The site on this bacterial DUF3224 domain-containing protein posed a problem of mixed chemistry. Its strands carry small hydrophobic side chains interspersed with glutamates and arginines, so a binder has to cover nonpolar patches without burying charges that lack a partner.

Target sequence: MKRKAKYRIVTIQREMLYVGDEMDHTLTLTAMEGEAVEYQKGVAGEFVSRRSVGFHDRIKGSGPMQGYAVTTFEEGQVYSRYEGQRDAKNKTTTGTWKTYKGVGKLKNIKGQGTFKVSSGTKPDEYILEIDGDYEL

Starting nanobody (VHH): QVQLVESGGGVVQPGRSLRLSCAASGFTGSISYIGWYRQAPGKQRELVASILTRAGIINYADSVKGRFTISRDNSKNTMYLQMNSLKPEDTAVYYCATLEDSGGIISLYWGQGTQVTVSS

Here is the predicted structure of the unmutated complex.
Amino acid sequence: MKRKAKYRIVTIQREMLYVGDEMDHTLTLTAMEGEAVEYQKGVAGEFVSRRSVGFHDRIKGSGPMQGYAVTTFEEGQVYSRYEGQRDAKNKTTTGTWKTYKGVGKLKNIKGQGTFKVSSGTKPDEYILEIDGDYEL
Amino acid sequence: QVQLVESGGGVVQPGRSLRLSCAASGFTGSISYIGWYRQAPGKQRELVASILTRAGIINYADSVKGRFTISRDNSKNTMYLQMNSLKPEDTAVYYCATLEDSGGIISLYWGQGTQVTVSS
């Protein structure tokens, strides 16, 4: 079943260290929380919250990233692993995701797809767009 | 055991106010989401108001904007729903819900509900 979703996500924690080998080479752990802007209601009821923790390896703001997200619904949760690439020039992050754990009514969920993150209207706010396929 | 206990429901006439409380106990971690939901007879449960505590985002259902206010008292682990200008269509069982983040495990908990009846 094909599904699309859009979230507004906000940085809630950031820890950054400089590597020291290149100008502006940083390693960053970022936690984010999000609310649904657009989504298709499923068997587990209404959306409650989304949280992610990611790792970013950037030189001058660009570079690979990876992490994990949990999306909570009234009657279930889905966990996904993602990985992607930040493009500092275009201020976007794109990549892929795959589910690896389900809870409740989503216990047998399997899914995969693509994502894009773009800037929101505030400094710590972003728009996450997800496109993929799910099966139960 | 995590427990959420709602109180403050009752029977009131249209135009009056009620304040619902939800006392939380038994948490070992932090509360990252606070929500009030309601379910009228024969209808699906719907979100009324919520707070993402870390992100600082507060949401209200359109039907209650300007009339209801969600708040919390962190010192007592209690959340509130102030309901002003009540209407017959606000009649429902009201539930509080929280997400606990404990050691990186995020769990959703529900109260048992409190009845609000607005008689016309």
């Amino acid at each position: 079943m094909k599904r699309k979703a859009k979230y507004r996500i906000v940085t809630i924690q950031r820890e950054m260290l400089y590597v020291g080998d290149e100008m502006d080479h940083t390693l960053t752990l970022t936690a984010m929380e999000g609310e649904a802007v657009e989504y298709q209601k499923g068997v587990a009821g209404e959306f409650v919250s989304r949280r992610s923790v990611g790792f970013h390896d950037r030189i001058k703001g660009s570079g690979p990233m990876q992490g994990y997200a949990v999306t909570t619904f009234e009657e279930g949760q889905v966990y996904s692993r993602y990985e992607g690439q930040r493009d500092a020039k275009n201020k976007t992050t794109t990549g892929t995701w795959k589910t690896y754990k389900g809870v409740g009514k989503l216990k047998n969920i399997k899914g995969q797809g693509t994502f894009k993150v773009s800037s929101g209207t505030k400094p710590d706010e972003y728009i996450l767009e997800i496109d993929g396929d799910y099966e139960l | 055991q995590v427990q959420l206990v709602e109180s403050g429901g009752g029977v009131v006439q249209p135009g009056r106010s009620l304040r619902l409380s939800c006392a939380a106990s038994g948490f070992t971690g932090s509360i990252s989401y606070i929500g009030w939901y309601r379910q009228a007879p024969g209808k699906q449960r719907e979100l009324v108001a919520s707070i993402l505590t870390r992100a600082g985002i507060i949401n209200y259902a359109d039907s209650v904007k300007g009339r209801f206010t969600i708040s919390r008292d962190n010192s007592k682990n209690t959340m509130y729903l102030q309901m002003n200008s009540l209407k017959p269509e606000d009649t429902a069982v009201y539930y509080c819900a929280t997400l606990e983040d404990s050691g990186g495990i995020i769990s959703l908990y529900w109260g048992q509900g409190t009845q609000v009846t607005v008689s016309s």

All structures and effects described here were computed, and none was confirmed by experiment. Numbering runs sequentially along each chain rather than by an antibody scheme, and residues belong to the nanobody unless marked as the target's. Each variant was built on and compared with the reference, the best design up to that point.

## Variant 1: CDR2 and CDR3

R54→K/S107→R had an essentially neutral predicted effect, so the starting design remained the reference. Lysine lost the arginine's packing against target E33 but still lay on target I12, and still held a positive charge near target R51. A55 gained a backbone hydrogen bond to target E33, while R107 found no stable partner.

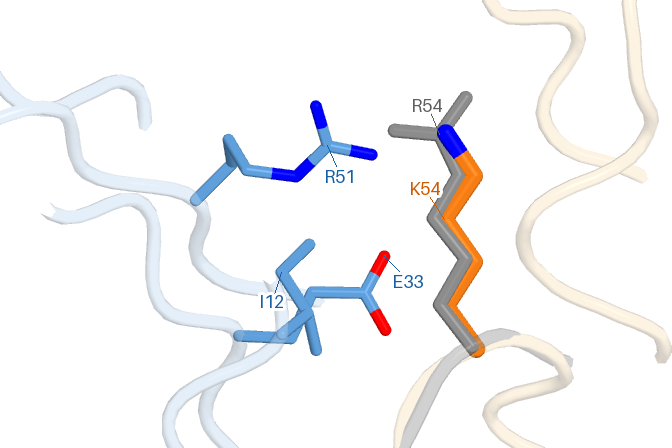
R54→K beside target I12, E33 and R51, with the old side chain in gray, the new one in orange and target residues in blue. Each close-up shows one of several predicted models, with close polar atoms joined by dashes; the description keeps to bonds found in a majority of the models.

## Variant 2: positions 54 and 57

R54→G/I57→K was computed to be strongly unfavorable. R54 had rested on target I12 and E33, and I57 on target E35. The variant could not be placed reliably, so contacts cannot tell us which mutation did the damage.

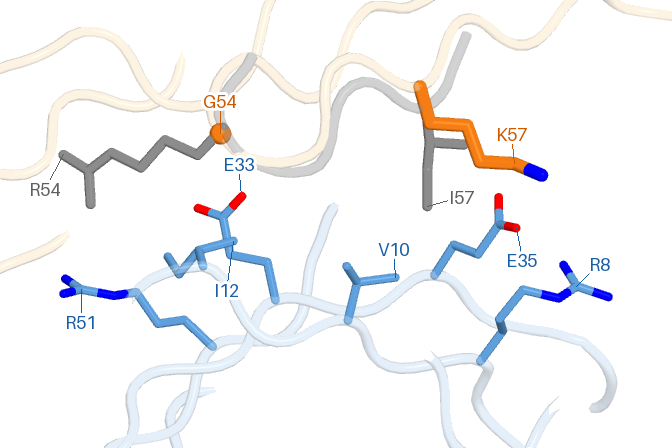
R54→G/I57→K laid onto the reference pose, near target V10, I12, E33 and E35.

## Variant 3: positions 55 and 57

For A55→K/I57→G, the predicted effect was strongly negative. Again no dependable binding mode emerged. Lysine may have been too large where A55 met target V10, and glycine removed the side chain that had covered target E35, but neither was tested alone.

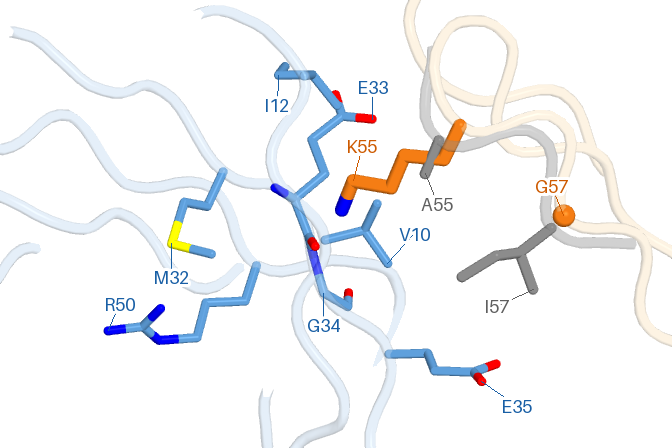
A55→K/I57→G superimposed on the reference pose, with target V10, I12, E33 and E35.

## Variant 4: positions 52 and 99

The pair L52→Y/L99→H was computed to be highly unfavorable. L52 had only grazed target E33, G34, E35 and S49, whereas L99 had packed against target V48 and T72. Rigid rings might have fitted poorly at either place, though the complex was too uncertain to show it.

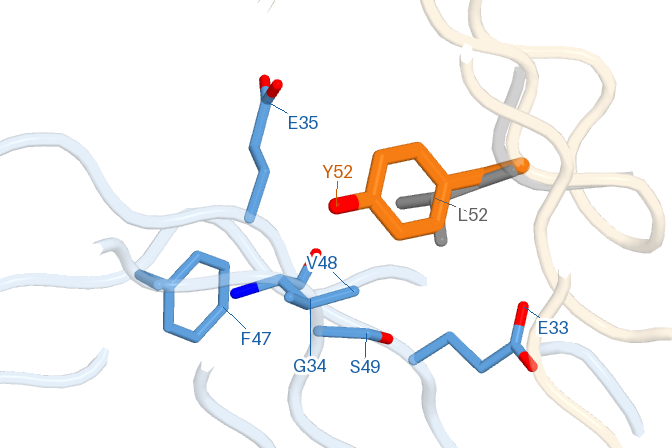
L52→Y laid onto the reference pose, among target E33, G34, E35 and S49.

## Variant 5: position 52

L52→K had a positive predicted effect and became the reference. Where leucine had hardly engaged, lysine packed against target E35 and S49, formed a salt bridge with that glutamate, and hydrogen-bonded to the backbone of target V48. A flexible chain ending in an amine plausibly suited this acidic patch with its available carbonyl. Nearby, A55 gained a backbone hydrogen bond to target E33, while R54 stopped packing on that residue.

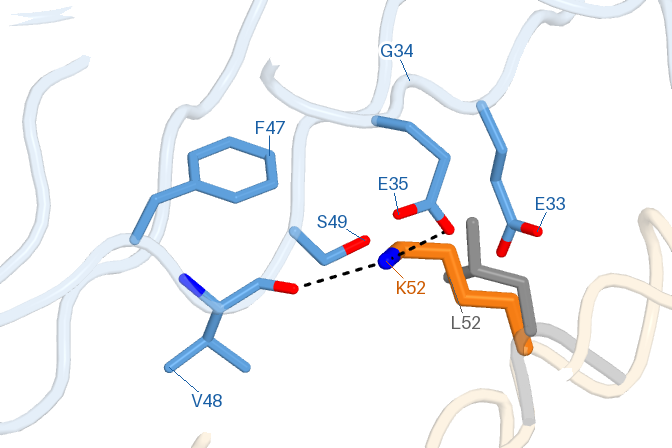
L52→K with target E33, E35, V48 and S49.

## Variant 6: positions 52 and 99

With K52→M/L99→V, the predicted effect was sharply negative. Methionine lay along target E33, G34 and E35 but offered neither the salt bridge nor the hydrogen bond, and A55 lost its backbone bond too. The shorter valine gave up the leucine's packing on target V48 and T72. Either mutation could have been responsible.

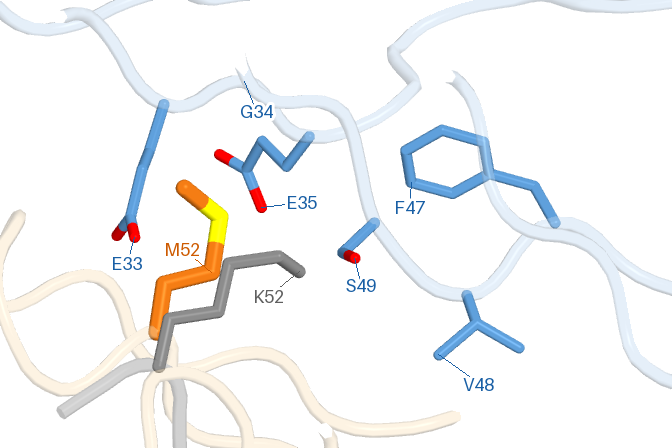
K52→M beside target E33, G34, E35 and V48.

## Variant 7: positions 54 and 57

R54→L/I57→Y was computed to be favorable, and both mutations were carried forward. Leucine kept the contact with target I12 while removing a positive charge from the vicinity of target R51. Tyrosine still covered target E35 and also reached target V10. Less repulsion and broader packing are both reasonable explanations, and this variant did not separate them.

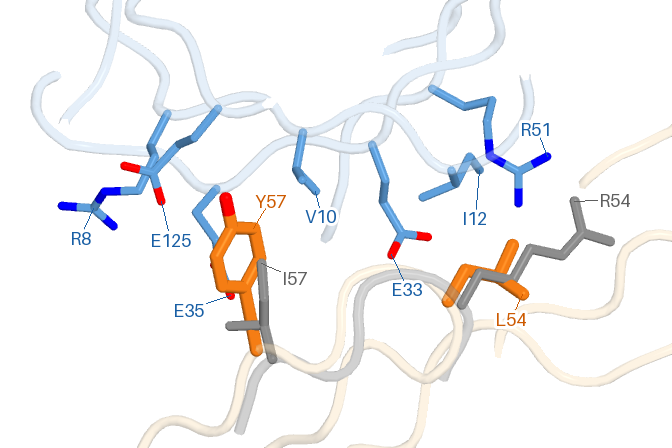
R54→L/I57→Y with target V10, I12, E35 and R51.

## Variant 8: position 32

The predicted effect of S32→D was strongly negative. This CDR1 serine had only brushed target E33 and R51, and aspartate made a salt bridge with the arginine, so the contacts do not explain the result. Perhaps desolvating a carboxylate close to target E33 cost more than the ion pair returned.

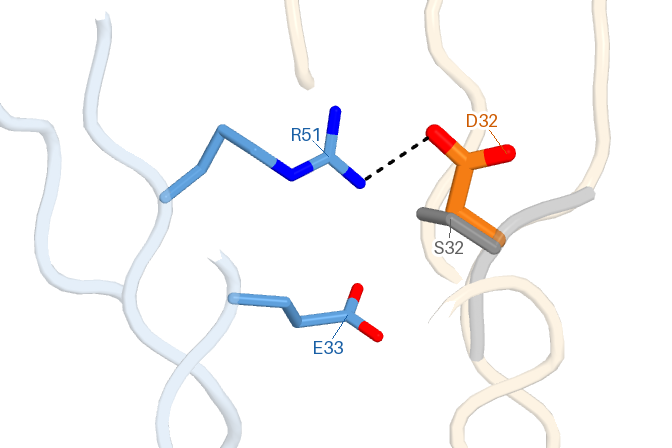
S32→D next to target E33 and R51.

## Variant 9: positions 52 and 57

K52→L/Y57→L was computed to be unfavorable. L57 touched target V10 and E35 just as tyrosine had, but L52 gave up the salt bridge to target E35, the packing on target S49 and the bond to the target V48 backbone. L108 also slipped off target T72. The lost contacts point toward position 52, without clearing the smaller side chain at 57.

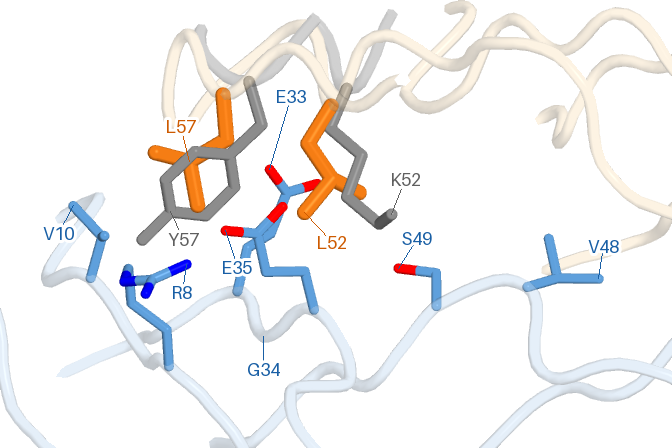
K52→L/Y57→L with target V10, E33, E35, V48 and S49.

## Variant 10: positions 57 and 101

For Y57→W/D101→E the predicted effect was positive, making this the new reference. Tyrosine had covered target V10 and E35, while tryptophan spread over two strand segments, target R8 to V10 and E33 to E35. In CDR3, E101 preserved the aspartate's salt bridge with target R51, and framework W110 gained a hydrogen bond to the backbone of target E74. The broad indole is an attractive explanation, but the longer acid may also have contributed.

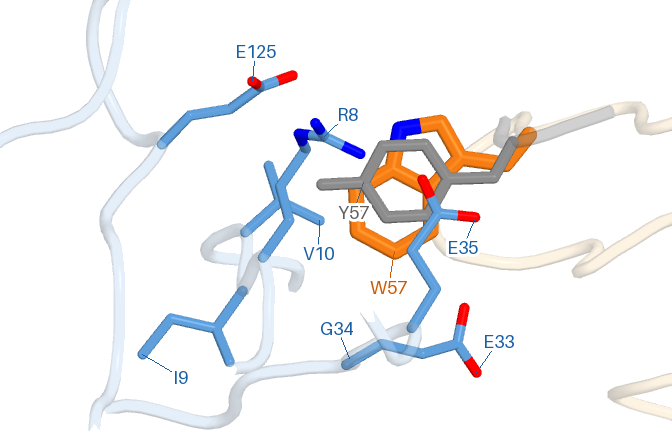
Y57→W against target R8, I9, V10, E33, G34 and E35.

## Variant 11: positions 32 and 52

S32→E/K52→H came out as strongly unfavorable in the computation. E32 paired with target R51 while E101 lost its own bridge there, suggesting that the two acids competed. Histidine retained the hydrogen bond to the target V48 backbone but not the packing on target S49, and W57 lost touch with target I9.

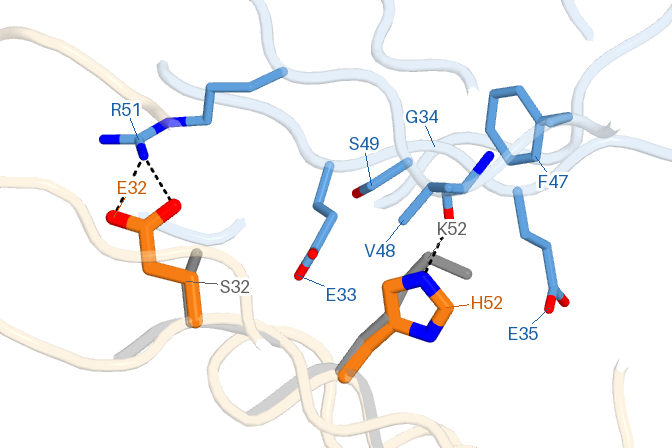
S32→E/K52→H with target E33, V48, S49 and R51.

## Variant 12: position 52

On its own, K52→I had a large negative predicted effect. Isoleucine packed on target E33 and E35 but lost target S49 and the bond to the target V48 backbone. A55 packing on target E33 and the W110 hydrogen bond also disappeared. In this reference lysine no longer bridged to target E35, so its value probably lay in reach and hydrogen bonding as well as charge.

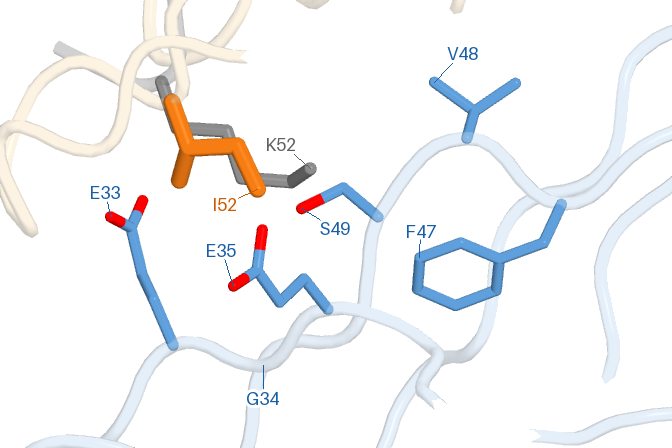
K52→I among target E33, E35, V48 and S49.

## Variant 13: position 33

Y33→M was computed to be unfavorable. The CDR1 tyrosine had rested against target V48, which methionine scarcely reached. A flat ring presumably covered this small hydrophobic patch better than a thin, flexible chain.

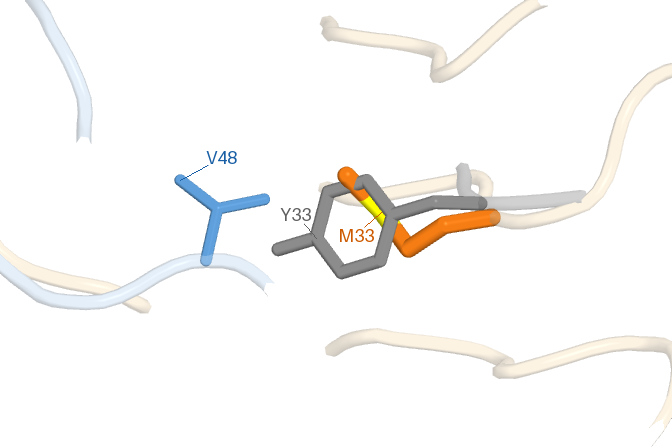
Y33→M beside target V48.

## Variant 14: position 32

S32→R gave a negative predicted effect. In place of serine's glancing contacts, arginine brought a like charge close to target R51. Since variants with either charge at 32 had now fared worse, the position seemed to prefer something small and neutral.

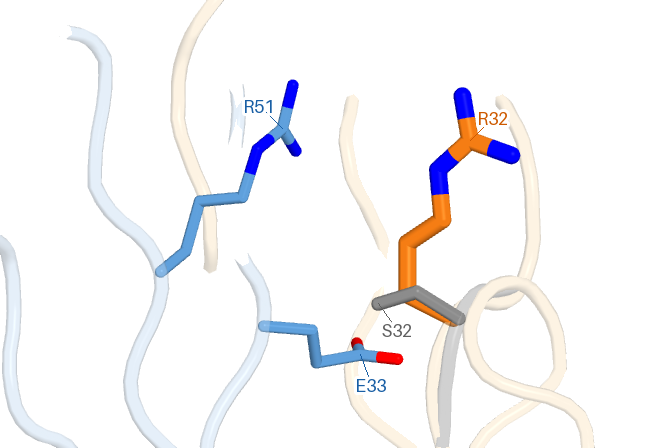
S32→R near target E33 and R51.

## Variant 15: positions 54 and 107

L54→R/S107→P was computed to be unfavorable and was not kept. Arginine maintained the contact with target I12 but again approached target R51. Proline, like serine, only skimmed target Q77, yet its neighbors I106 and L108 lost their packing on target R51 and T72 respectively, hinting at a distorted CDR3. K52 regained its bridge to target E35, which evidently did not compensate.

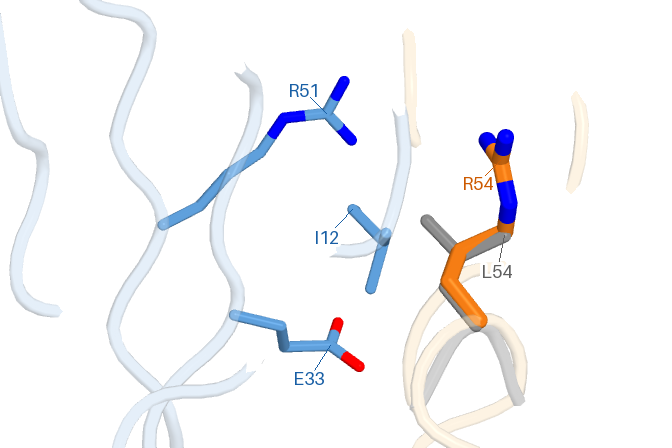
L54→R with target I12, E33 and R51.

## What the target favors

The best design was variant 10, carrying L52→K/R54→L/I57→W/D101→E relative to the start. It was computed to be far more favorable than the starting nanobody, with a confidently predicted interface.

Final sequence: QVQLVESGGGVVQPGRSLRLSCAASGFTGSISYIGWYRQAPGKQRELVASIKTLAGWINYADSVKGRFTISRDNSKNTMYLQMNSLKPEDTAVYYCATLEESGGIISLYWGQGTQVTVSS

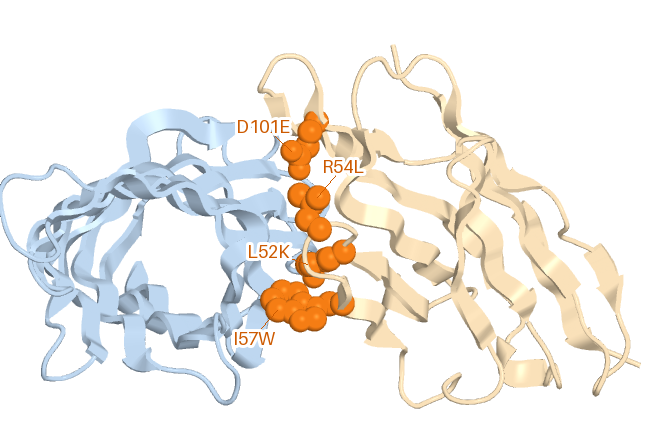
The final complex, with the target in pale blue, the nanobody in pale orange and side chains that differ from the start as orange spheres.

In CDR2, the predictions favored lysine at 52, reaching target S49 and the V48 backbone beside the acidic strand, a preference supported by single mutations both to and from lysine. They also favored a broad aromatic at 57 and an uncharged hydrophobic residue at 54 against target I12, although that evidence came from paired mutations.

Around target V48 and T72, the preferred design used an aromatic at 33 and leucines at 99 and 108. Target R51 was met by one acid, at 101, and by I106 packing. Small A55 bonded through its backbone to target E33. N59 bonded to target E35, and framework Q44, R45 and W110 engaged target loop residues K41, E74 and E75, though these four positions were never varied.

The predictions argued against charge of either sign at 32, a purely hydrophobic residue at 52 and, less directly, glycine in place of CDR2 packing residues or a positive charge at 54 facing target R51. An extra salt bridge was not enough to make a mutation favorable, and position 32 was best left as serine.